An antibody Fv against a Levilactobacillus ADP-ribosylglycohydrolase

Target, ADP-ribosylglycohydrolase from Levilactobacillus (possibly one domain of it): MATPNDDAQTYIRIYAGADGETHVDSNMAPGQTPSAMIIAALALMEHQDGHDLDRADFLQICQTLWDYHQARKDGNPE

Starting heavy chain (HC) and light chain (LC), each numbered sequentially: VH: EVQLQQSGPELVKPGASVKMSCKASGYDLTKYYTHWVKQKPGQGLEWIGYIRQDLGIIKYNEKFKGKATLTSDKSSSTAYMELSSLTSEDSAVYYCARISPDKYWGQGTLVTVSA VL: DIVMTQSPATLSVTPGDRVSLSCRASQSIIIYLHWYRQKSHESPRLLIKYINALQSGIPSRFSGSGSGSDFTLSINSVEPEDVGVYYCQNTVNPPYTFGSGTKLEIK

The two are predicted to dock like this:
Amino acid sequence: MATPNDDAQTYIRIYAGADGETHVDSNMAPGQTPSAMIIAALALMEHQDGHDLDRADFLQICQTLWDYHQARKDGNPE
Amino acid sequence: EVQLQQSGPELVKPGASVKMSCKASGYDLTKYYTHWVKQKPGQGLEWIGYIRQDLGIIKYNEKFKGKATLTSDKSSSTAYMELSSLTSEDSAVYYCARISPDKYWGQGTLVTVSA
Amino acid sequence: DIVMTQSPATLSVTPGDRVSLSCRASQSIIIYLHWYRQKSHESPRLLIKYINALQSGIPSRFSGSGSGSDFTLSINSVEPEDVGVYYCQNTVNPPYTFGSGTKLEIK
């Protein structure tokens, strides 16, 4: 099957739905999307105004974000 | 060793301007964000803004737009802040800092505005 | 602008006490909360970044906790050298606002 547009871009869209929840939509295969989002986040953080980033700082942010996510998922605020 | 060395204290008259410096050693200042922070005597900390020269980025807290002007010089690895139209409310210690990824602070520059 | 509210304003303690300093953000800052201590006549010194990452050279009696909009700095056994003013700071987006500070003093 030929693609309808050879210039079609891969996308990941993050939006708030009518239900107020965050939704993710993408034309990437589901197995590829998480890694692509992490790489995109790293690229954004490397260019974030006011923030210089090195590897140690990035890893610390990830560790802290893991704990933040687990606490919210269990409904057990800290 | 990373250090930020700030210029000495300034005694200035109302209505004048003052330009202070923050010299970095141990790294190329233009490749990092340099932040500026105000502290009036006996009071807390106020974020003024930041500059990163290699990206052409300057950001001000709205409170300090028109009051503070941030610049930097690659050849001397020095950041500058100029305060204009000085009043007694500008009397404070002013710090420069690199607050990401490592936190380094200058020793502060005391500005005293007195008639 | 995100308002950082610290309490108490002053905390008077005896050496050896366990203390907790509160910082609340007016909206979620997720994990972008940092703690500083400023001793008299000195520059602020970073103690903890990203809620709970203790910086090199900072004694292990210091710890941080919380998430989202409510954060705590704890000192499990206060020592006389811990006197100073403690500030929290948000860095989620500019302006990178500081709290008003908690002054820790020894009785």
């Amino acid at each position: 099957m030929a693609t309808p547009n050879d210039d079609a871009q891969t996308y990941i869209r993050i939006y708030a739905g009518a239900d107020g929840e965050t939704h993710v939509d993408s034309n990437m295969a589901p197995g590829q999307t998480p890694s692509a989002m992490i790489i995109a986040a790293l690229a954004l953080m490397e260019h974030q105004d006011g923030h210089d980033l090195d590897r140690a700082d990035f890893l610390q942010i990830c560790q802290t974000l893991w704990d933040y996510h687990q606490a919210r998922k269990d409904g057990n605020p800290e | 060793e990373v250090q930020l060395q700030q210029s000495g204290p300034e005694l200035v008259k109302p209505g004048a301007s003052v330009k202070m410096s923050c010299k970095a050693s141990g790294y190329d200042l233009t490749k990092y964000y340099t932040h500026w922070v105000k502290q009036k005597p006996g009071q807390g900390l106020e974020w003024i803004g930041y500059i990163r020269q290699d990206l052409g980025i300057i950001k001000y807290n709205e409170k300090f737009k028109g009051k503070a002007t941030l610049t930097s010089d690659k050849s001397s690895s020095t950041a500058y802040m100029e305060l204009s139209s000085l009043t007694s409310e500008d009397s404070a210690v002013y710090y420069c800092a690199r607050i990401s990824p490592d936190k380094y602070w200058g020793q502060g520059t005391l500005v005293t505005v007195s008639a | 602008d995100i308002v950082m509210t610290q309490s108490p304003a002053t905390l008077s303690v005896t050496p050896g006490d366990r203390v907790s300093l509160s910082c609340r953000a007016s909206q979620s800052i997720i994990i972008y909360l940092h703690w500083y201590r400023q001793k008299s006549h000195e520059s602020p010194r970073l103690l903890i970044k990203y809620i709970n990452a203790l910086q090199s050279g900072i004694p292990s009696r210091f710890s941080g906790s919380g998430s989202g909009s409510d954060f705590t700095l704890s000192i499990n056994s206060v020592e006389p050298e811990d006197v100073g003013v403690y500030y929290c700071q948000n860095t989620v987006n500019p302006p990178y606002t500081f709290g008003s500070g908690t002054k820790l003093e020894i009785k």

All structures and binding effects described here are computed predictions, not experimental findings.

1. The HC Y50Q and LC I31Y change is predicted to hurt binding severely. In the starting design, HC Tyr50 in CDR-H2 rests against target loop residues Asp49 and Gly50, while LC Ile31 in CDR-L1 meets a largely nonpolar helical patch of target Ile61, Thr64, Leu65 and Tyr68. The mutant has no reliable pose, so contacts cannot explain the result. The start remains the running best.

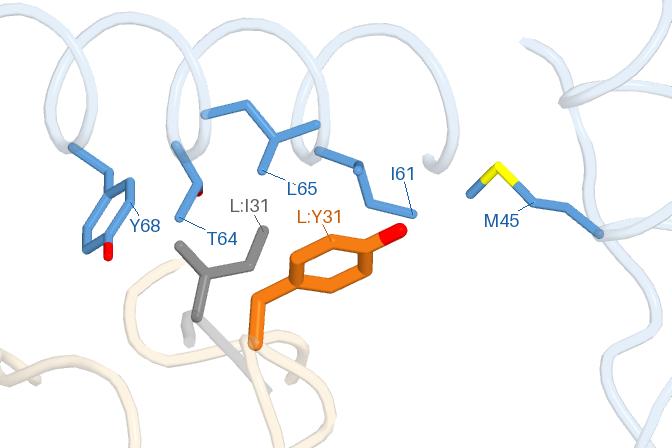
LC I31Y near target Ile61, Thr64, Leu65 and Tyr68, with the old side chain gray, the new one orange and target residues blue. Each close-up shows one of several predicted models, with close polar atoms joined by dashes; some don't hold up in repeat predictions, and the text doesn't count them.

2. From what the model says, HC Y33P with LC I51R likely diminishes binding greatly. HC Tyr33 in CDR-H1 lies along target Asp49 to His51 and hydrogen-bonds to the target's Gly50 backbone and Asp52. LC Ile51 in CDR-L2 touches target Thr64. The mutant cannot be placed with confidence, though proline's lack of both an aromatic ring and a backbone NH is a plausible liability.

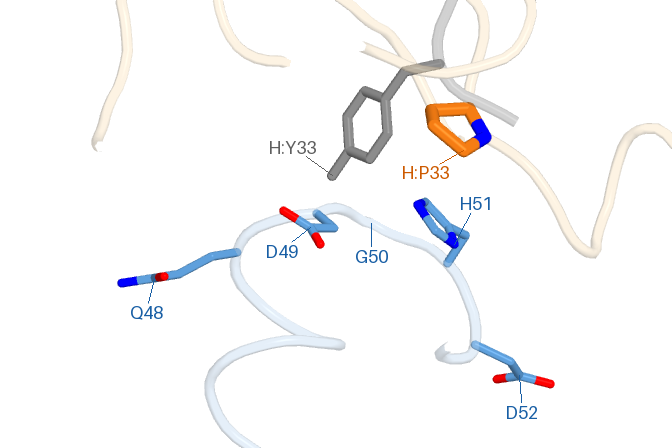
HC Y33P beside target residues Gln48 to Asp52.

3. The HC Y32I and Y33F variant looks, in prediction, like a better binder than the running best. HC Ile32 meets target Asp52 as the tyrosine did. HC Phe33 gives up the hydrogen bond to target Gly50, but keeps its backbone bond to Asp52 and extends its packing to that residue. The ring therefore seems to matter more than the hydroxyl. Both mutations are carried forward, their separate effects unknown.

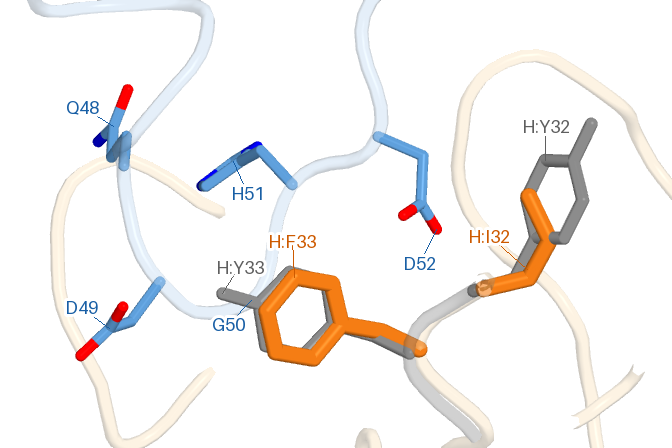
HC Y32I and Y33F beside target residues Gln48 to Asp52.

4. The HC I99L and LC V92I change is predicted to help binding. HC position 99 in CDR-H3 makes no lasting target contact with either side chain, and LC position 92 in CDR-L3 only grazes target Gln48 before and after. LC Tyr50 even loses its packing against target Asp57. The contacts do not explain the gain, but both mutations join the running best.

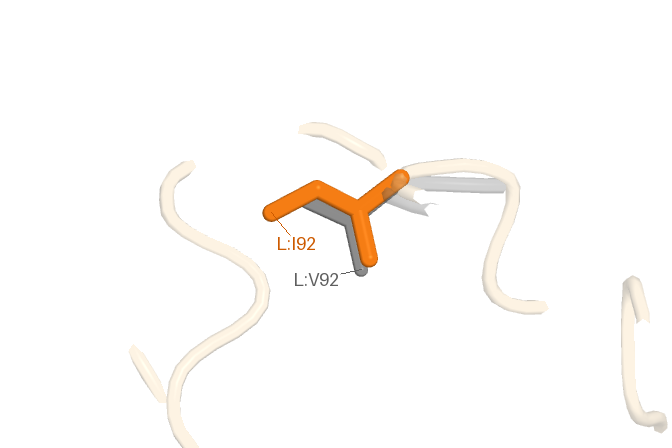
LC V92I, with no target residue near enough to be drawn.

5. According to the model, HC F33Q with HC R52L likely diminishes binding sharply. HC Gln33 exchanges the ring's broad coverage of target Asp49 to Asp52 for a hydrogen bond to the Gln48 backbone. In CDR-H2, HC Arg52 lightly touched target Asp52, whereas HC Leu52 meets target Gly50. The pose shifts, and HC His35 and Tyr50 lose their hold on the target loop. New contacts around target His47 and His51 apparently do not compensate.

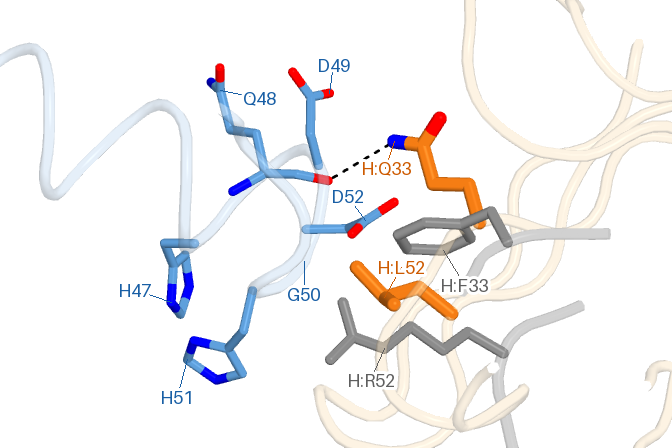
HC F33Q and R52L beside target residues His47 to Asp52.

6. The HC F33R and LC Y50P variant is modelled as a far worse binder than the running best. HC Arg33 forms a salt bridge with target Asp52 and bonds to the Gln48 backbone, but the ring's packing disappears, as does the bond from HC His35 to target Gly50. In CDR-L2, LC Pro50 keeps the tyrosine's contacts with target Gln60 and Thr64 while losing Ile61. A complementary charge seems insufficient when two aromatic surfaces are removed.

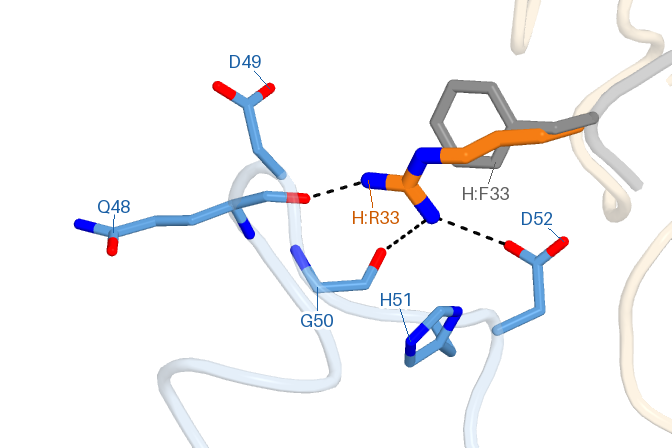
HC F33R beside target residues Gln48 to Asp52.

7. The change combining HC Y50H, P101G and K103H with LC T91R is predicted to help binding. HC His50 preserves the packing on target Asp49 and Gly50 and adds a hydrogen bond to the Gly50 backbone. LC Arg91 in CDR-L3 also bonds there, and packs against target His51 while keeping threonine's backbone bond to it. In CDR-H3, HC Gly101 turns proline's faint contact with target Asp57 into a backbone hydrogen bond, plausibly through its free NH. HC position 103 stays off the target. Elsewhere, HC Lys59 gains a salt bridge with target Asp49. Glycine leaves its backbone accessible, which may explain why donors suit target Gly50. All four mutations are carried forward, with none individually credited.

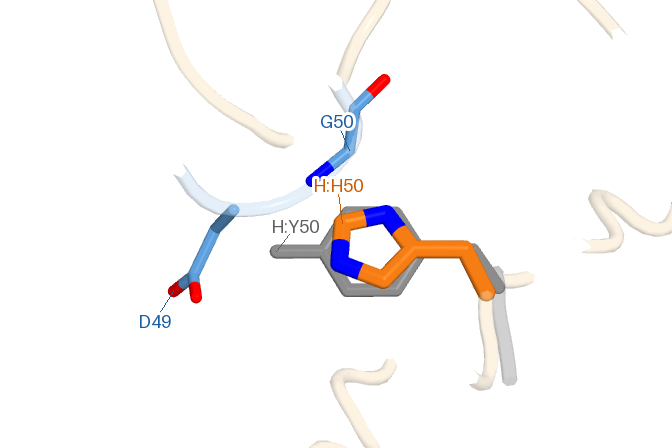
HC Y50H beside target Asp49 and Gly50.

8. From what the model says, LC I30N with LC Y96H likely diminishes binding. In CDR-L1, LC Asn30 loses isoleucine's packing against target Tyr68 and merely brushes Leu65. In CDR-L3, LC His96 retains the bond to the target's Asp49 backbone and the contact with Gly50, but loses tyrosine's packing and hydrogen bond to His51, perhaps because it is shorter. HC His35 also releases target Gly50.

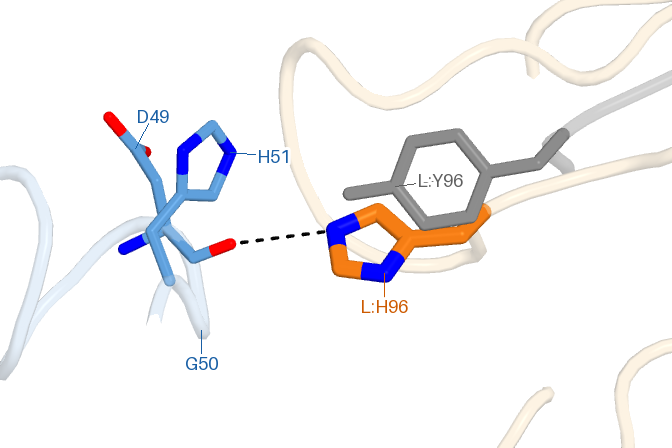
LC Y96H beside target Asp49, Gly50 and His51.

9. The variant with HC I32L and S100N and LC R91S and I92R looks, in prediction, like a much worse binder than the running best. HC Ser100 in CDR-H3 hydrogen-bonds to both the side chain and backbone of target Asp52, whereas HC Asn100 only packs there. LC Ser91 keeps the backbone bond to target His51 but loses arginine's packing and its bond to Gly50. HC Leu32 still meets target Asp52, and LC position 92 remains marginal. The lost hydrogen bonds are a likely cause.

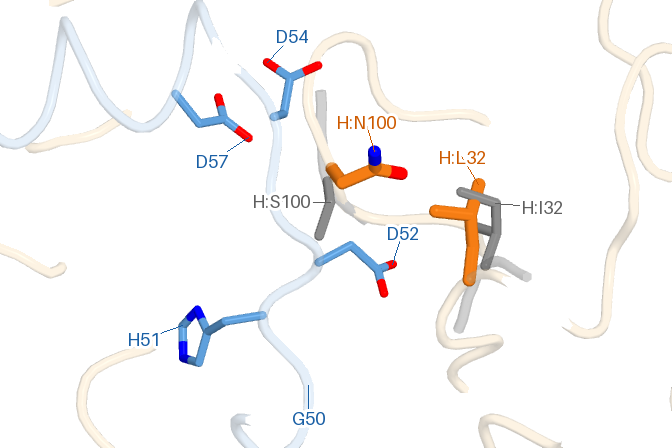
HC S100N and I32L near target Gly50, His51, Asp52, Asp54 and Asp57.

10. The HC F33Y and LC I31P change is predicted to be roughly neutral for binding. HC Tyr33 covers target Gly50 to Asp52 and keeps the backbone bond to Asp52, although it leaves Asp49. LC Pro31 holds target Ile61, Thr64 and Leu65 but not Tyr68. Nearby, LC Tyr32 gains contacts with target Gln48 and His51 as LC Tyr96 loses His51. Preserving an aromatic ring and a compact nonpolar residue may be enough here. Neither mutation is kept.

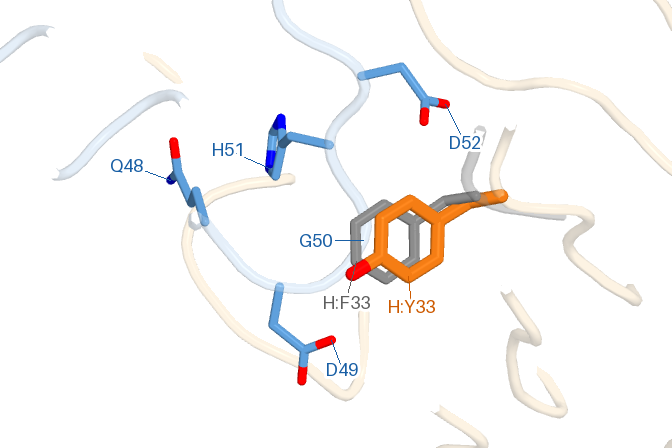
HC F33Y beside target residues Gln48 to Asp52.

11. In the model, HC K31R and S100H with LC K49Y and I51S likely diminish binding greatly. HC His100 abandons serine's bonds to target Asp52 and lies against Leu53 and Asp54. LC Tyr49, in the framework, forfeits lysine's salt bridge with target Asp57, and LC Ser51 loses target Thr64. HC position 31 in CDR-H1 moves its faint contact from target Asp52 to Gln48. The pose is different, perhaps because anchors on both the loop and the helix are gone.

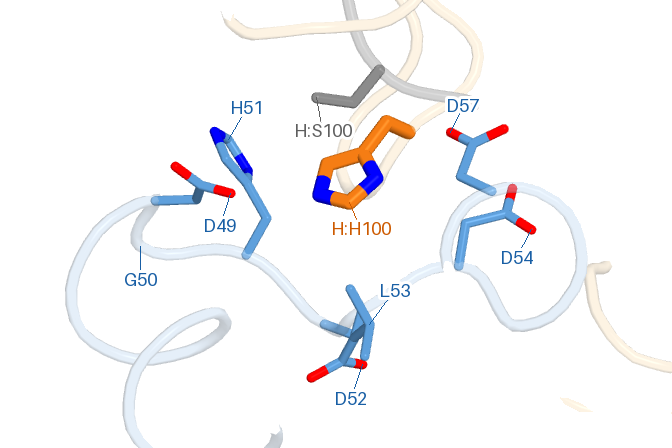
HC S100H near target residues Asp49 to Asp54 and Asp57.

12. The HC S100K and LC I51L variant is modelled as a far worse binder than the running best. LC Leu51 preserves the contact with target Thr64. HC Lys100 stretches across target Asp52 to Asp54 without reproducing serine's hydrogen bonds, and HC Phe33 loses its own bond to Asp52. HC His35 and LC Arg91 pick up that aspartate instead. Even beside acidic residues, a small hydroxyl appears to fit better than a long cation.

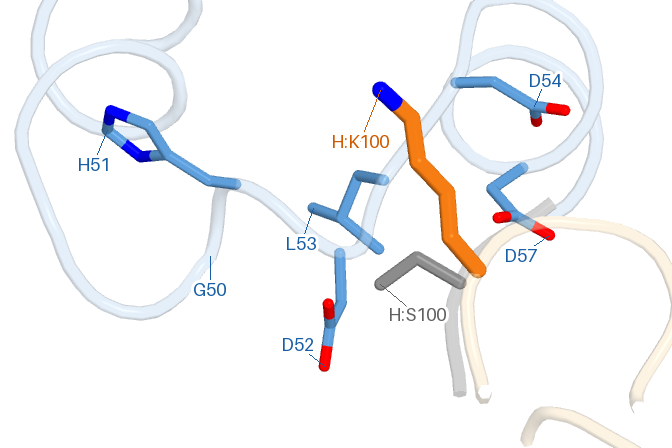
HC S100K near target residues Gly50 to Asp54 and Asp57.

13. The HC S100F and LC Y50R change is predicted to hurt binding severely. HC Phe100 loses the bonds to target Asp52 and meets Asp49, Gly50 and Leu53. The pose shifts, taking HC Phe33 off much of the target loop. LC Arg50 replaces tyrosine's packing on target Asp57 and Gln60 with a salt bridge and a hydrogen bond, respectively, and still touches Ile61. These look favorable, so crowding at HC position 100 is the likelier culprit.

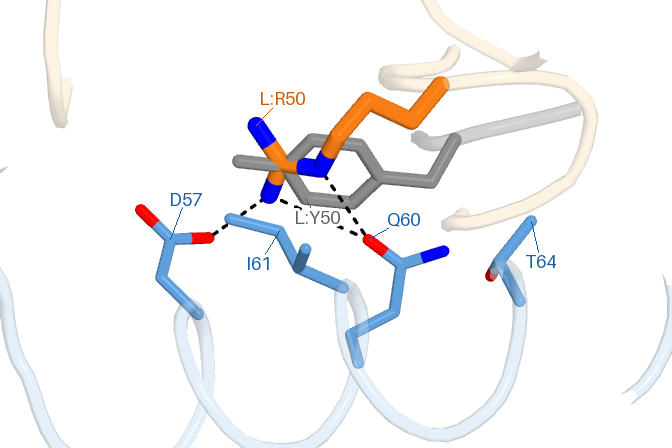
LC Y50R beside target Asp57, Gln60, Ile61 and Thr64.

14. From what the model says, HC H50Y and I57L with LC I29V and Y96L likely diminish binding. HC Tyr50 keeps the packing on target Asp49 and Gly50 but lacks histidine's hydrogen bond. LC Leu96 gives up tyrosine's bonds and packing along target Asp49 to His51, only skimming Asp49, and the HC Lys59 salt bridge disappears. HC position 57 stays peripheral and LC position 29 stays out of contact. Weaker polar recognition of the loop probably accounts for the decline.

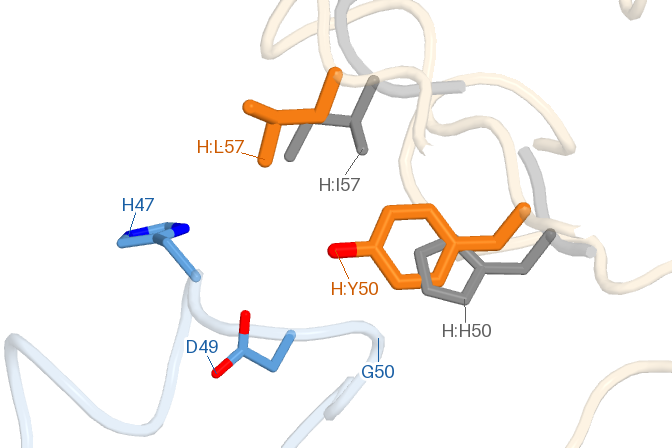
HC H50Y and I57L near target His47, Asp49 and Gly50.

15. The HC I32A and L55V variant looks, in prediction, like neither a better nor a worse binder than the running best. HC Ala32 reduces the packing on target Asp52 to a light touch, and HC Val55 in CDR-H2 loses leucine's contact with target His47. These contacts appear to contribute little. The running best is unchanged.

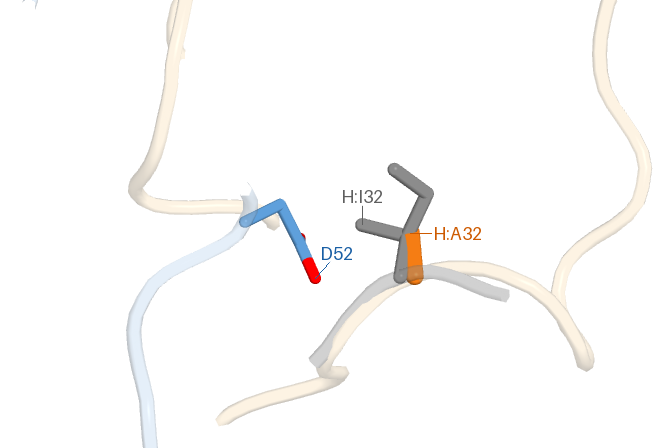
HC I32A beside target Asp52.

16. The change combining HC K31R and K59F with LC Y32F and A53P is predicted to hurt binding greatly. In CDR-H2, HC Phe59 loses lysine's packing and salt bridge with target Asp49. LC Pro53 in CDR-L2 loosens alanine's contact with target Gln60. HC Arg31 still grazes target Asp52, and LC Phe32 still meets target Ile61. With HC Phe33 also leaving Asp49 and HC His35 leaving Gly50, the binder's grip on the target loop seems weakened.

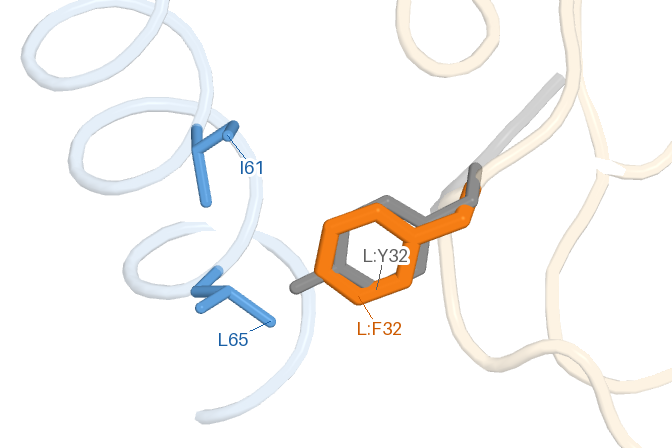
LC Y32F near target Ile61 and Leu65.

17. According to the model, HC F33Y and H50Y with LC I51A and R91T likely diminish binding. Both HC tyrosines hydrogen-bond to the target's Gly50 backbone, but the bonds to it from HC His35 and LC Arg91 vanish, as does the HC Arg52 salt bridge with target Asp52. LC Thr91 hardly reaches target His51, and LC Ala51 loses target Thr64. The new donors apparently do not make up for these losses.

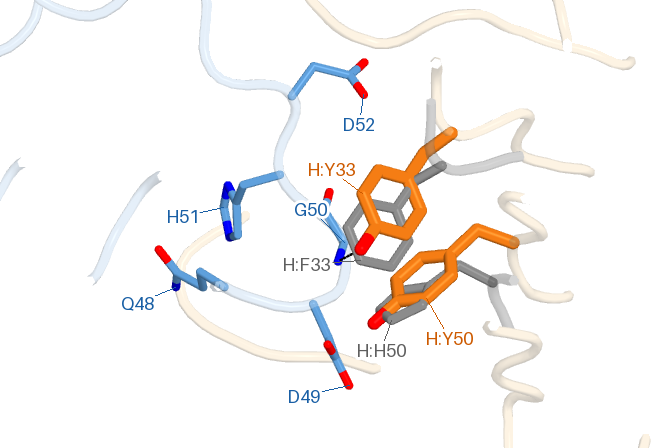
HC F33Y and H50Y beside target residues Gln48 to Asp52.

18. The HC F33L and G101T variant is modelled as a worse binder than the running best. HC Leu33 retains the contacts with target Gly50 to Asp52 but misses Asp49. HC Thr101 trades glycine's backbone bond to target Asp57 for packing and a hydrogen bond at Asp54. HC His35 again loses target Gly50. Leucine may support the loop less well than a flat ring, although the two mutations cannot be separated.

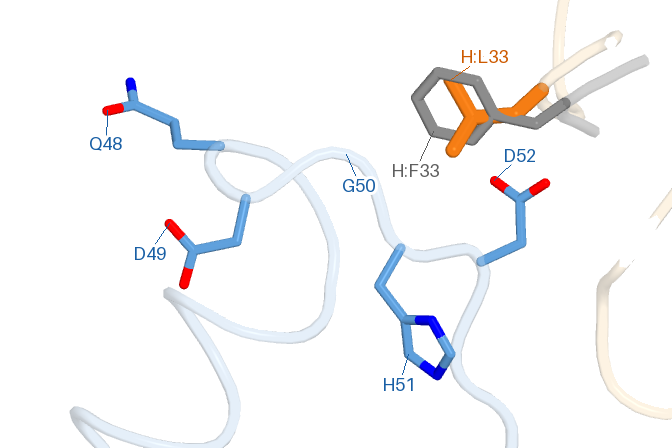
HC F33L beside target residues Gln48 to Asp52.

The overall best is mutant 7, predicted to bind far better than the start, with moderate confidence in its interface. It carries HC Y32I, Y33F, Y50H, I99L, P101G and K103H, together with LC T91R and V92I.

Final sequences: VH: EVQLQQSGPELVKPGASVKMSCKASGYDLTKIFTHWVKQKPGQGLEWIGHIRQDLGIIKYNEKFKGKATLTSDKSSSTAYMELSSLTSEDSAVYYCARLSGDHYWGQGTLVTVSA VL: DIVMTQSPATLSVTPGDRVSLSCRASQSIIIYLHWYRQKSHESPRLLIKYINALQSGIPSRFSGSGSGSDFTLSINSVEPEDVGVYYCQNRINPPYTFGSGTKLEIK

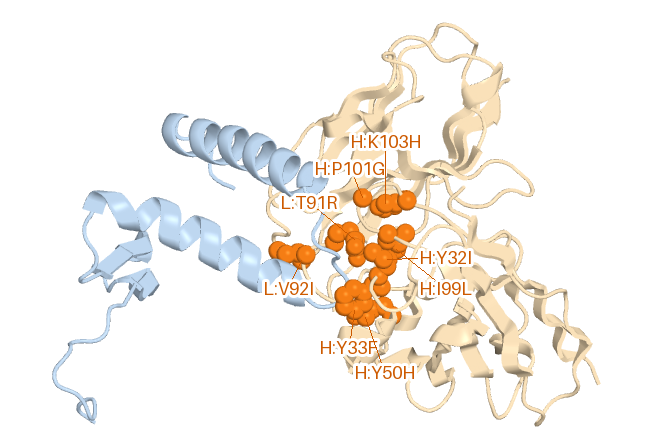
The whole final complex, with the target pale blue, the binder pale orange and side chains that differ from the start as orange spheres.

The predictions favor a binder that surrounds the target's Asp49 to Asp52 loop with rings and hydrogen-bond donors. They prefer phenylalanine or tyrosine at HC 33, tyrosine at LC 96 and serine at HC 100. HC His35, HC His50 and LC Arg91 converge on the target's Gly50 backbone, while HC Lys59 and Arg52 pair with target Asp49 and Asp52, respectively.

On the adjoining target helix, the favored design meets Asp57 with LC Lys49 and the backbone of HC Gly101, and lays LC Tyr50 across Asp57, Gln60 and Ile61. Nonpolar side chains at LC 30, 31 and 51 cover the target patch from Ile61 to Tyr68. HC 32 and 55 appear tolerant of smaller residues.

Because every mutant combines mutations, these preferences are inferences. The predictions disfavor larger side chains at HC 100, nonaromatic ones at HC 33, and changes that pull HC His35 away from target Gly50. They also weigh against giving up the loop's packing and hydrogen bonds for a new salt bridge, acidic though this surface is.